# Antibody variants against a Methanosphaera plasmid stabilization protein

The target is a plasmid stabilization protein from Methanosphaera. Its site combines the N-terminal strand with neighbouring strands and loops.

Target sequence: MNYILQYTKHALKDLKKTKKKNLHDYNKLKEDLEKLRQNPYTSANINIKSSKCPRCKRMKSGTHRIIYYIHTTKPIIEIVMIIERKKNYRDF

Starting antibody Fv: VH: EVQLVQSGAEVKKPGSSVKVSCKASGGSLSNFVISWVRQAPGQGLEWMGVIIPAYDYINYAQKFQGRVTITADESTSTAYMELSSLRSEDTAVYYCAREDLSGNYVSYWGQGTLVTVSS VL: NFMLTQPHSVSESPGKTVTISCTRSSGSISKGSVQWYQQRPGSAPTTVIYEDSKRPSGVPDRFSGSIDSSSNSASLTISGLKTEDEADYYCQSFDSKLLHQVFGGGTKLTVL

Structure prediction before any mutation:
Amino acid sequence: MNYILQYTKHALKDLKKTKKKNLHDYNKLKEDLEKLRQNPYTSANINIKSSKCPRCKRMKSGTHRIIYYIHTTKPIIEIVMIIERKKNYRDF
Amino acid sequence: EVQLVQSGAEVKKPGSSVKVSCKASGGSLSNFVISWVRQAPGQGLEWMGVIIPAYDYINYAQKFQGRVTITADESTSTAYMELSSLRSEDTAVYYCAREDLSGNYVSYWGQGTLVTVSS
Amino acid sequence: NFMLTQPHSVSESPGKTVTISCTRSSGSISKGSVQWYQQRPGSAPTTVIYEDSKRPSGVPDRFSGSIDSSSNSASLTISGLKTEDEADYYCQSFDSKLLHQVFGGGTKLTVL
Repeated sequence: MNYILQYTKHALKDLKKTKKKNLHDYNKLKEDLEKLRQNPYTSANINIKSSKCPRCKRMKSGTHRIIYYIHTTKPIIEIVMIIERKKNYRDF
Repeated sequence: EVQLVQSGAEVKKPGSSVKVSCKASGGSLSNFVISWVRQAPGQGLEWMGVIIPAYDYINYAQKFQGRVTITADESTSTAYMELSSLRSEDTAVYYCAREDLSGNYVSYWGQGTLVTVSS
Repeated sequence: NFMLTQPHSVSESPGKTVTISCTRSSGSISKGSVQWYQQRPGSAPTTVIYEDSKRPSGVPDRFSGSIDSSSNSASLTISGLKTEDEADYYCQSFDSKLLHQVFGGGTKLTVL
């Protein structure tokens, strides 16, 4: 699979924060993002009901969740945000 | 407002090649996804391939793999589609279609380029 | 690739409602968003529906799109038909395995 990962500004900030805070978590995220790129339609995907992103999915990555959208008109997976499982984000 | 301008009609002999251009306006070519779609006379739309210049991404329909080459030139904001080993069944109107990289749908089509393949 | 099958032609009177179907041959219709294009004679296509049911700016709300998972199909519905709606209509989806666009065969709408 040759999907392209595209990161929102929010997601890039989330990755940068995670890299500074915990390199192990960052490396796990990178590994799981590559798995997602190679196989975006795995059973690990969970659909999210969100008014801001009605077709977003999420997957677990260690102590984090990856929130993403798989484009259906072009081979792009948009990484929307990366959140810590302890935090309670609105709409996700 | 004209967003995609394609090169003019061409008449080609079997076995030759054609290169159709598609000049985009309204931003850098790396802001766009450019698809190529053709339509034979009286027939439907047929997808040929796509280029996403921002990612150096190119993908071709299986039917055209080995005969089609899609390229982009950022300095002129122009995408190209070259089809080789032309046959009479390649007679068609060739369209480029533009989707903004951040967008969700094809917002503009070029005017079309008629390529006629005849002896 | 999968195929998208449309009726070859449909016709209906001005003011009435028409529905054009688009059936996916294999895999779920929900695996890729469905776009609908209108092509008037001698013109390039234009997008009238994207992401199953959304309209680009400037497309009248009498154009609507829907998905039916049970029949594995998409539909374009045009209510309040006008003579200017006479055109060819194509559905299009994306093959997520091959990363290719797939067009339906097209439907000629005649407004009588």

Numbering runs sequentially along each chain. Nothing here is measured: structures and outcomes alike are computed predictions. Each round modifies the reference, the best design so far.

## Round 1: heavy-chain Y to N at position 55; light-chain K to F at 31, Q to G at 35

Heavy-chain Y55 rests against target I4, while light-chain K31 and Q35 graze target Y41 and T73, respectively. Do these replacements leave the target bound more firmly?

No, less firmly, by prediction. The variant cannot be placed reliably, so contacts offer no explanation.

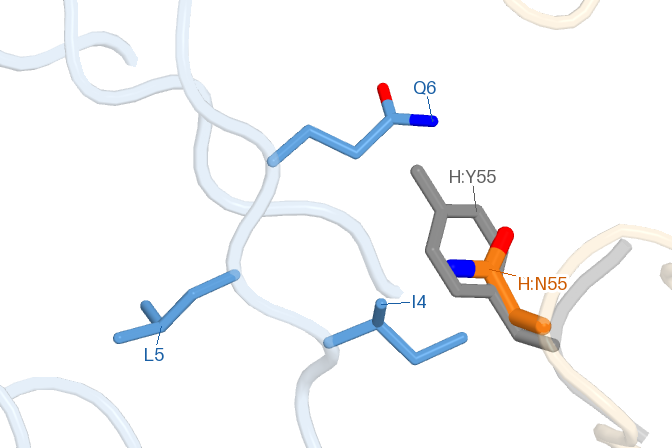
Heavy-chain Y (gray) to N (orange) at position 55, with target I4, L5 and Q6 (blue). In every panel, a dashed line is a polar contact in that particular model; the text follows the consensus of the predictions, so the two can differ.

## Round 2: heavy-chain I to F at position 52, Y to I at 55

Heavy-chain I52 lies against target P75, and Y55 against target I4. Is binding lost with this pair?

Yes, predicted binding declines sharply. The pose is uncertain, but both positions stay hydrophobic, suggesting that shape matters here.

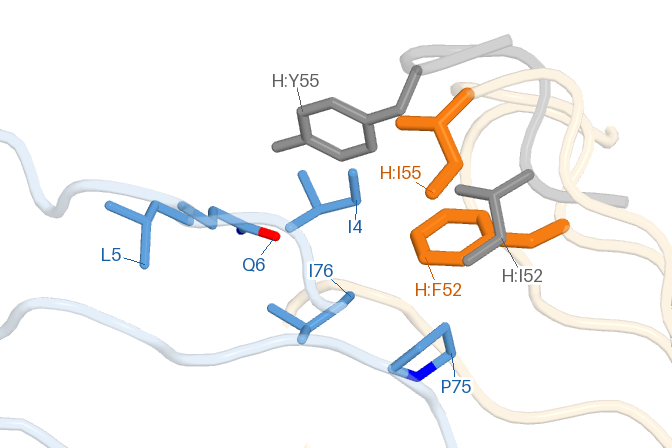
Heavy-chain replacements F52 and I55, with target I4, Q6, P75 and I76.

## Round 3: heavy-chain E to Q at position 99

Heavy-chain E99 hydrogen-bonds to target T73 and lies against target K74, forming a salt bridge. How does removing its charge affect affinity?

Predicted affinity increases, and this variant becomes the reference. Q99 keeps the T73 bond without the salt bridge. Heavy-chain Y55 now touches and hydrogen-bonds to target Q6, and light-chain S33 bonds backbone to backbone with target T72. An amide may cost less to bury than a carboxylate.

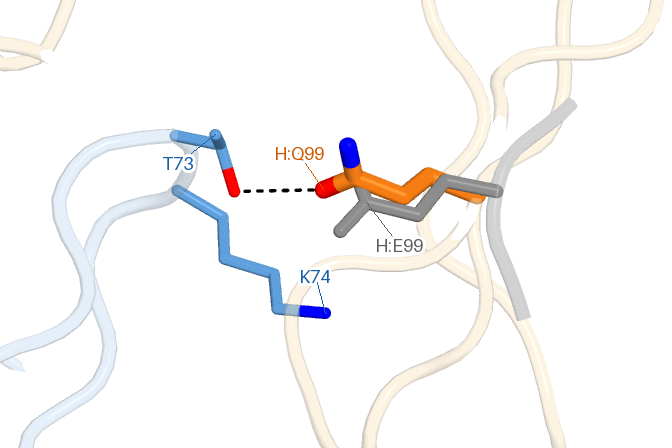
Heavy-chain E to Q at position 99, with target T73 and K74.

## Round 4: heavy-chain Y to F at position 55, D to K at 100; light-chain L to F at 98

Heavy-chain Y55 engages target I4 and Q6, and D100 makes a backbone hydrogen bond to target K74. Light-chain L98 has no lasting contact. What happens to affinity?

Predicted affinity falls steeply, leaving no dependable pose. The missing hydroxyl or a positive charge near K74 could contribute.

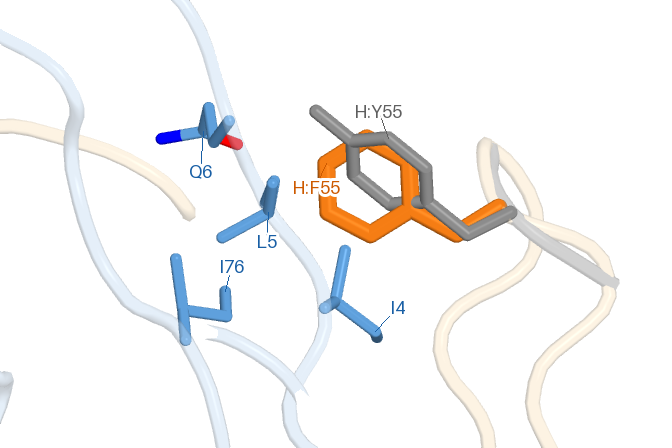
Heavy-chain Y to F at position 55, overlaid on the reference pose, with target I4, Q6 and I76.

## Round 5: heavy-chain S to R at position 30, S to Y at 102, G to D at 103

Heavy-chain S102 brushes target Q6 and K74, while S30 and G103 make no consistent contact. Does this variant lose or gain affinity?

It loses much of its predicted affinity. Its placement is unresolved, though larger side chains may crowd or distort CDR-H3.

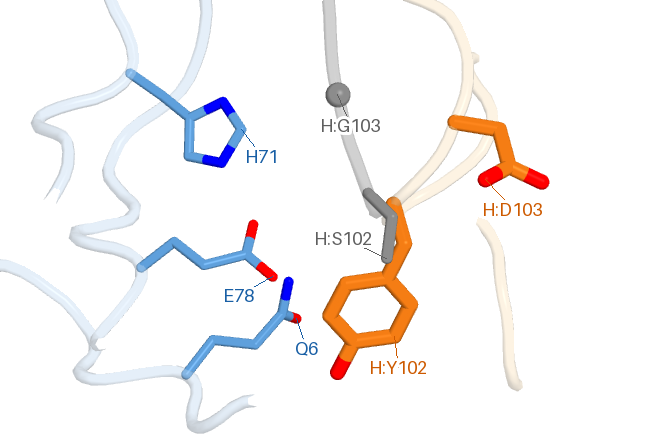
Heavy-chain replacements Y102 and D103, overlaid on the reference pose, with target Q6, H71 and E78.

## Round 6: heavy-chain S to R at position 30, Y to L at 105; light-chain S to P at 96

Heavy-chain S30 has no regular partner, and Y105 grazes target K74. Light-chain S96 touches target Y41 and makes a backbone hydrogen bond to target Y3. Is this a gain or a loss for binding?

Seemingly a gain, as modelled, and all three replacements carry forward. R30, L105 and P96 behave like their predecessors, while light-chain S33 loses its packing against target T72. Contacts do not explain the gain; proline might stiffen CDR-L3, but its effect is not isolated.

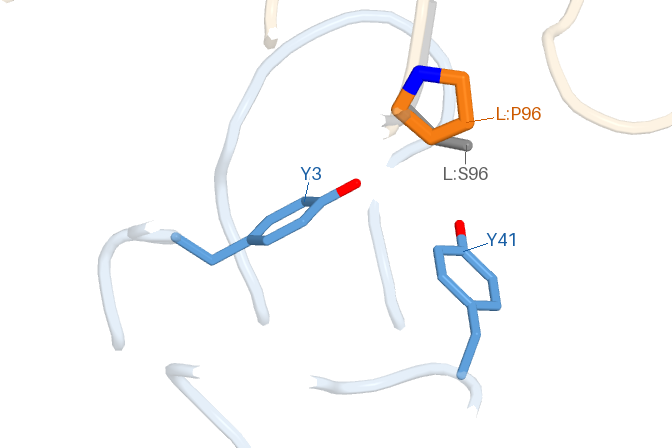
Light-chain S to P at position 96, with target Y3 and Y41.

## Round 7: heavy-chain Y to F at position 55; light-chain G to A at 32, P to D at 96

Heavy-chain Y55 meets target I4 and Q6. Light-chain G32 skims target T72, and P96 meets target Y3 and Y41. Is the target now held more firmly?

No, far less firmly in the prediction. F55 keeps its packing but cannot hydrogen-bond to Q6, while A32 and D96 retain the old contacts. The lost hydroxyl is a plausible cause, as is a looser CDR-L3.

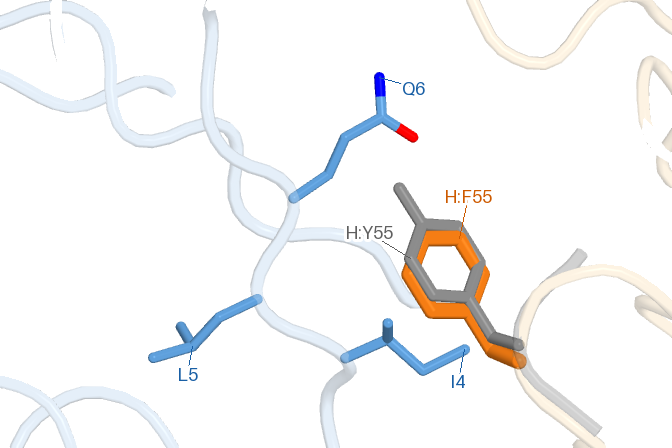
Heavy-chain Y to F at position 55, with target I4, L5 and Q6.

## Round 8: light-chain F to L at position 94, K to E at 97, L to R at 98

Light-chain F94 spans target T72 through P75, K97 brushes target M1, and L98 lacks a stable partner. Is binding lost?

Yes, predicted binding declines. L94 misses P75, E97 settles against M1, and R98 stays unengaged. Light-chain Q101 gains a hydrogen bond to the target T73 backbone, while S33 loses its backbone bond with target T72. Reduced coverage of this loop may outweigh the additions.

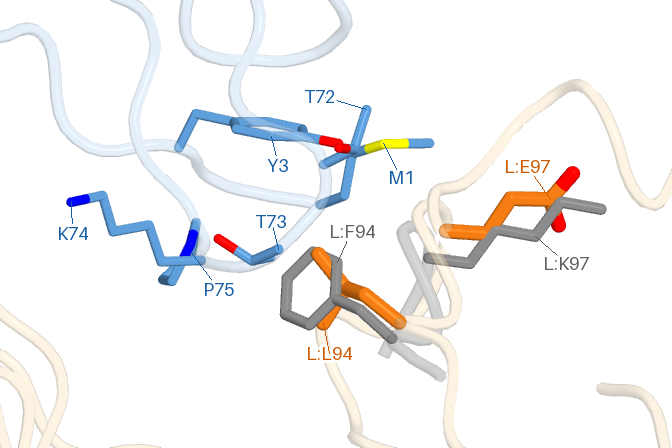
Light-chain replacements L94 and E97, with target M1, Y3 and T72 through P75.

## Round 9: heavy-chain Y to F at position 57

Heavy-chain Y57 sits against target I4 and P75. How does removing its hydroxyl affect affinity?

Computed affinity decreases greatly. F57 touches the same residues, so the contacts leave this unexplained. The hydroxyl may help position the ring or its loop.

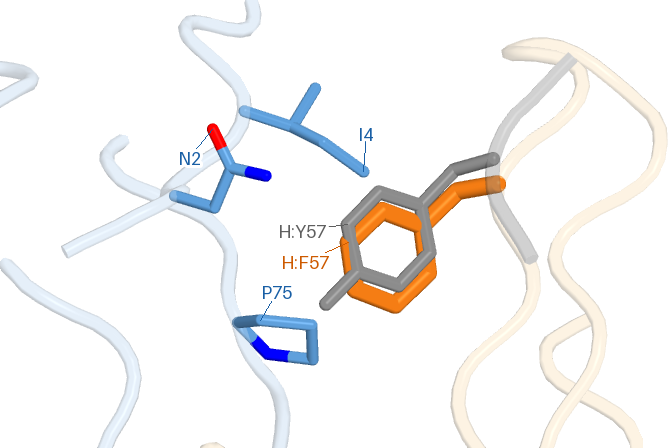
Heavy-chain Y to F at position 57, with target N2, I4 and P75.

## Round 10: light-chain L to A at position 99

Light-chain L99 nestles among target N2, Y3 and P75. What happens to affinity with alanine there?

Predicted affinity falls sharply. A99 reaches only P75, suggesting that leucine's length is needed to bridge the target's N-terminus and that loop.

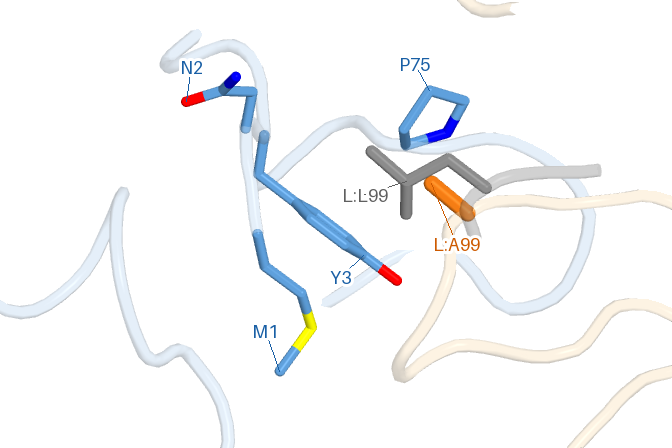
Light-chain L to A at position 99, with target N2, Y3 and P75.

## Round 11: heavy-chain Y to I at position 57, L to W at 101; light-chain F to Q at 94

Heavy-chain Y57 contacts target I4 and P75, and L101 makes a backbone hydrogen bond to target K74. Light-chain F94 covers target T72 through P75. Does the variant lose or gain affinity?

It loses heavily in predicted affinity, and no trustworthy pose emerges. Removing both rings around P75 could be responsible, as could tryptophan's bulk.

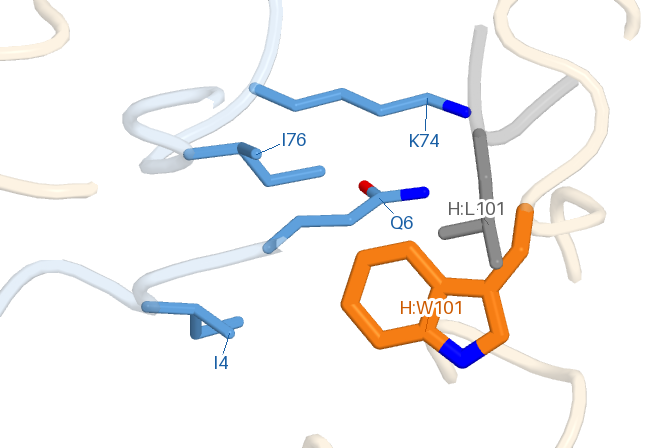
Heavy-chain L to W at position 101, with target I4, Q6, K74 and I76.

## Round 12: heavy-chain L to Y at position 105; light-chain Q to E at 101

Heavy-chain L105 only skims target K74, and light-chain Q101 has no persistent contact. Is this pair a gain or a loss?

The prediction suggests a gain, and both replacements enter the reference. Y105 lies against target H71 and T73 and hydrogen-bonds to R55, H71 and the T72 backbone; E101 stays unengaged. Heavy-chain S102 gains a bond to target Q6, while backbone bonds from heavy-chain L101 to K74 and light-chain S33 to T72 disappear.

Tyrosine's ring and hydroxyl seem suited to this polar patch. Yet the same tyrosine merely grazes K74 before round 6, so its fit probably depends on its surroundings, perhaps including E101.

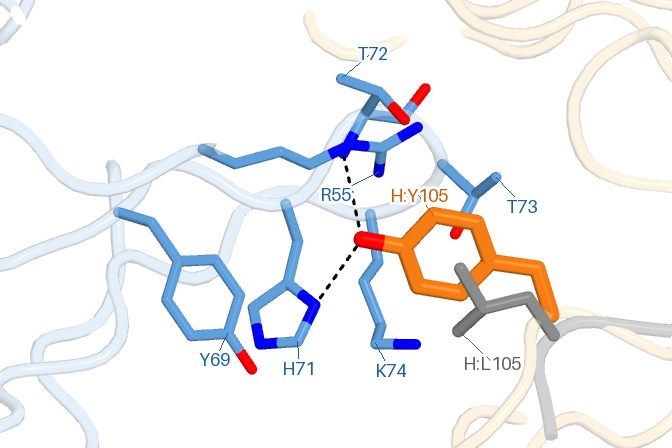
Heavy-chain L to Y at position 105, with target R55, H71, T72 and T73.

## Round 13: heavy-chain A to R at position 54, G to E at 103; light-chain E to Q at 101

None of the outgoing residues touches the target consistently. What is the effect on affinity?

Modelled affinity decreases greatly. R54 remains unengaged, although hydrogen bonds appear from the heavy-chain E103 and L101 backbones to target K74, heavy-chain N104 to target H71, and light-chain Q101 to the target T73 backbone. Heavy-chain V33 loses its packing against K74, Q99 its bond to K74, and L101 its bond to target Q6. CDR-H3 may have shifted unfavourably: new bonds need not repay those displaced.

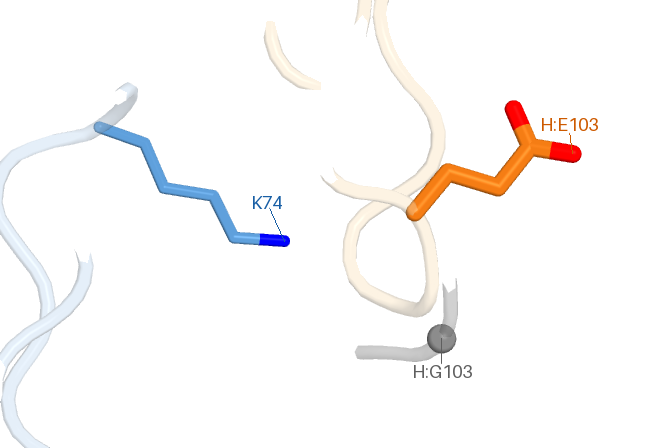
Heavy-chain G to E at position 103, with target K74.

## Round 14: heavy-chain Y to V at position 55, S to K at 102

Both outgoing residues hydrogen-bond to target Q6, and Y55 also leans on target I4 and Q6. Is binding lost?

Yes, predicted binding declines steeply. V55 keeps only I4, and K102 finds no stable partner. Heavy-chain L101 loses its bond to Q6, and Y105 its bond to target T72. Releasing Q6 is a likely cause.

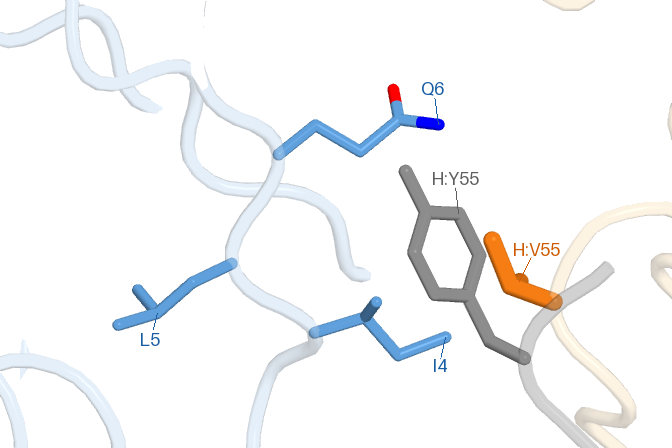
Heavy-chain Y to V at position 55, with target I4, L5 and Q6.

## Round 15: heavy-chain L to N at position 101, S to N at 102; light-chain K to Q at 97

Heavy-chain S102 and the L101 backbone hydrogen-bond to target Q6, while light-chain K97 brushes target M1. How does affinity respond?

Predicted affinity decreases greatly. Neither asparagine holds the target, and Q97 still only grazes M1. Heavy-chain Q99 and D100 lose their bonds to the target. Heavy-chain G103 and light-chain S33 gain contacts with target K74 and T72, respectively, apparently too little to offset CDR-H3's loosened grip.

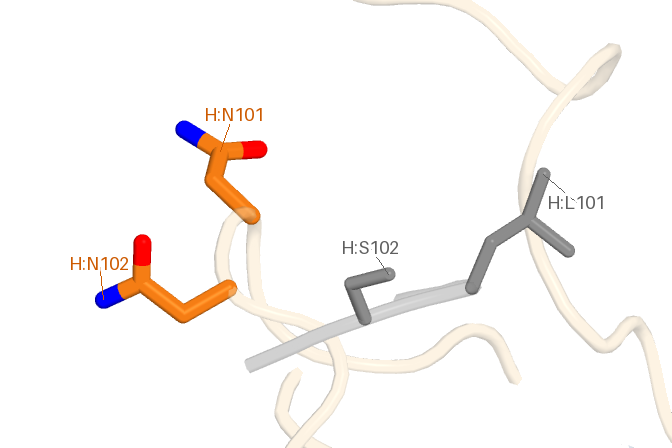
Heavy-chain replacements N101 and N102, with the reference overlaid on the new pose and no target residue near enough to draw.

## What this target wants

The round 12 design is best overall, with far better predicted binding than the start. It carries heavy-chain R30 and Q99 and light-chain P96 and E101, with heavy-chain Y105 restored.

Final sequence: VH: EVQLVQSGAEVKKPGSSVKVSCKASGGSLRNFVISWVRQAPGQGLEWMGVIIPAYDYINYAQKFQGRVTITADESTSTAYMELSSLRSEDTAVYYCARQDLSGNYVSYWGQGTLVTVSS VL: NFMLTQPHSVSESPGKTVTISCTRSSGSISKGSVQWYQQRPGSAPTTVIYEDSKRPSGVPDRFSGSIDSSSNSASLTISGLKTEDEADYYCQSFDPKLLHEVFGGGTKLTVL

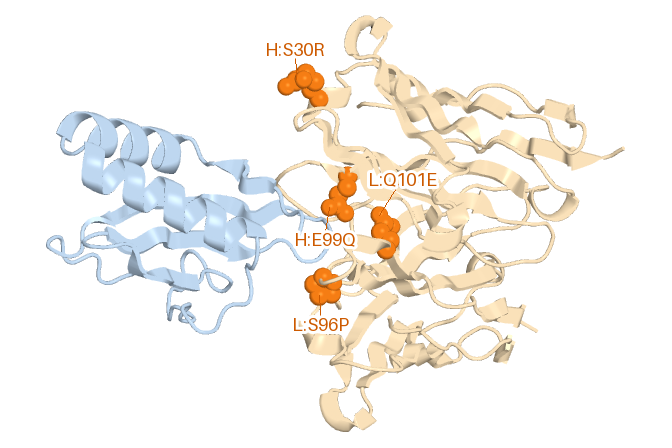
The final complex, with the target pale blue, the binder pale orange and changed side chains as orange spheres.

The predictions favor large, well-fitting side chains around target I4 and P75. Single replacements support heavy-chain Y57, hydroxyl included, and light-chain L99; heavy-chain I52 and light-chain F94 are supported only by combined replacements.

On the polar surface, they favor neutral hydrogen-bonding groups from the heavy chain: glutamine over glutamate at position 99 beside target T73 and K74, and, less conclusively, Y55 and S102 at target Q6 and Y105 at target R55 and H71. Light-chain E51 forms a salt bridge to R55 but is never varied.

The predictions argue against shortening the hydrophobic anchors, stripping hydroxyls from the CDR-H2 tyrosines, or adding bulk or charge at heavy-chain positions 101 to 103.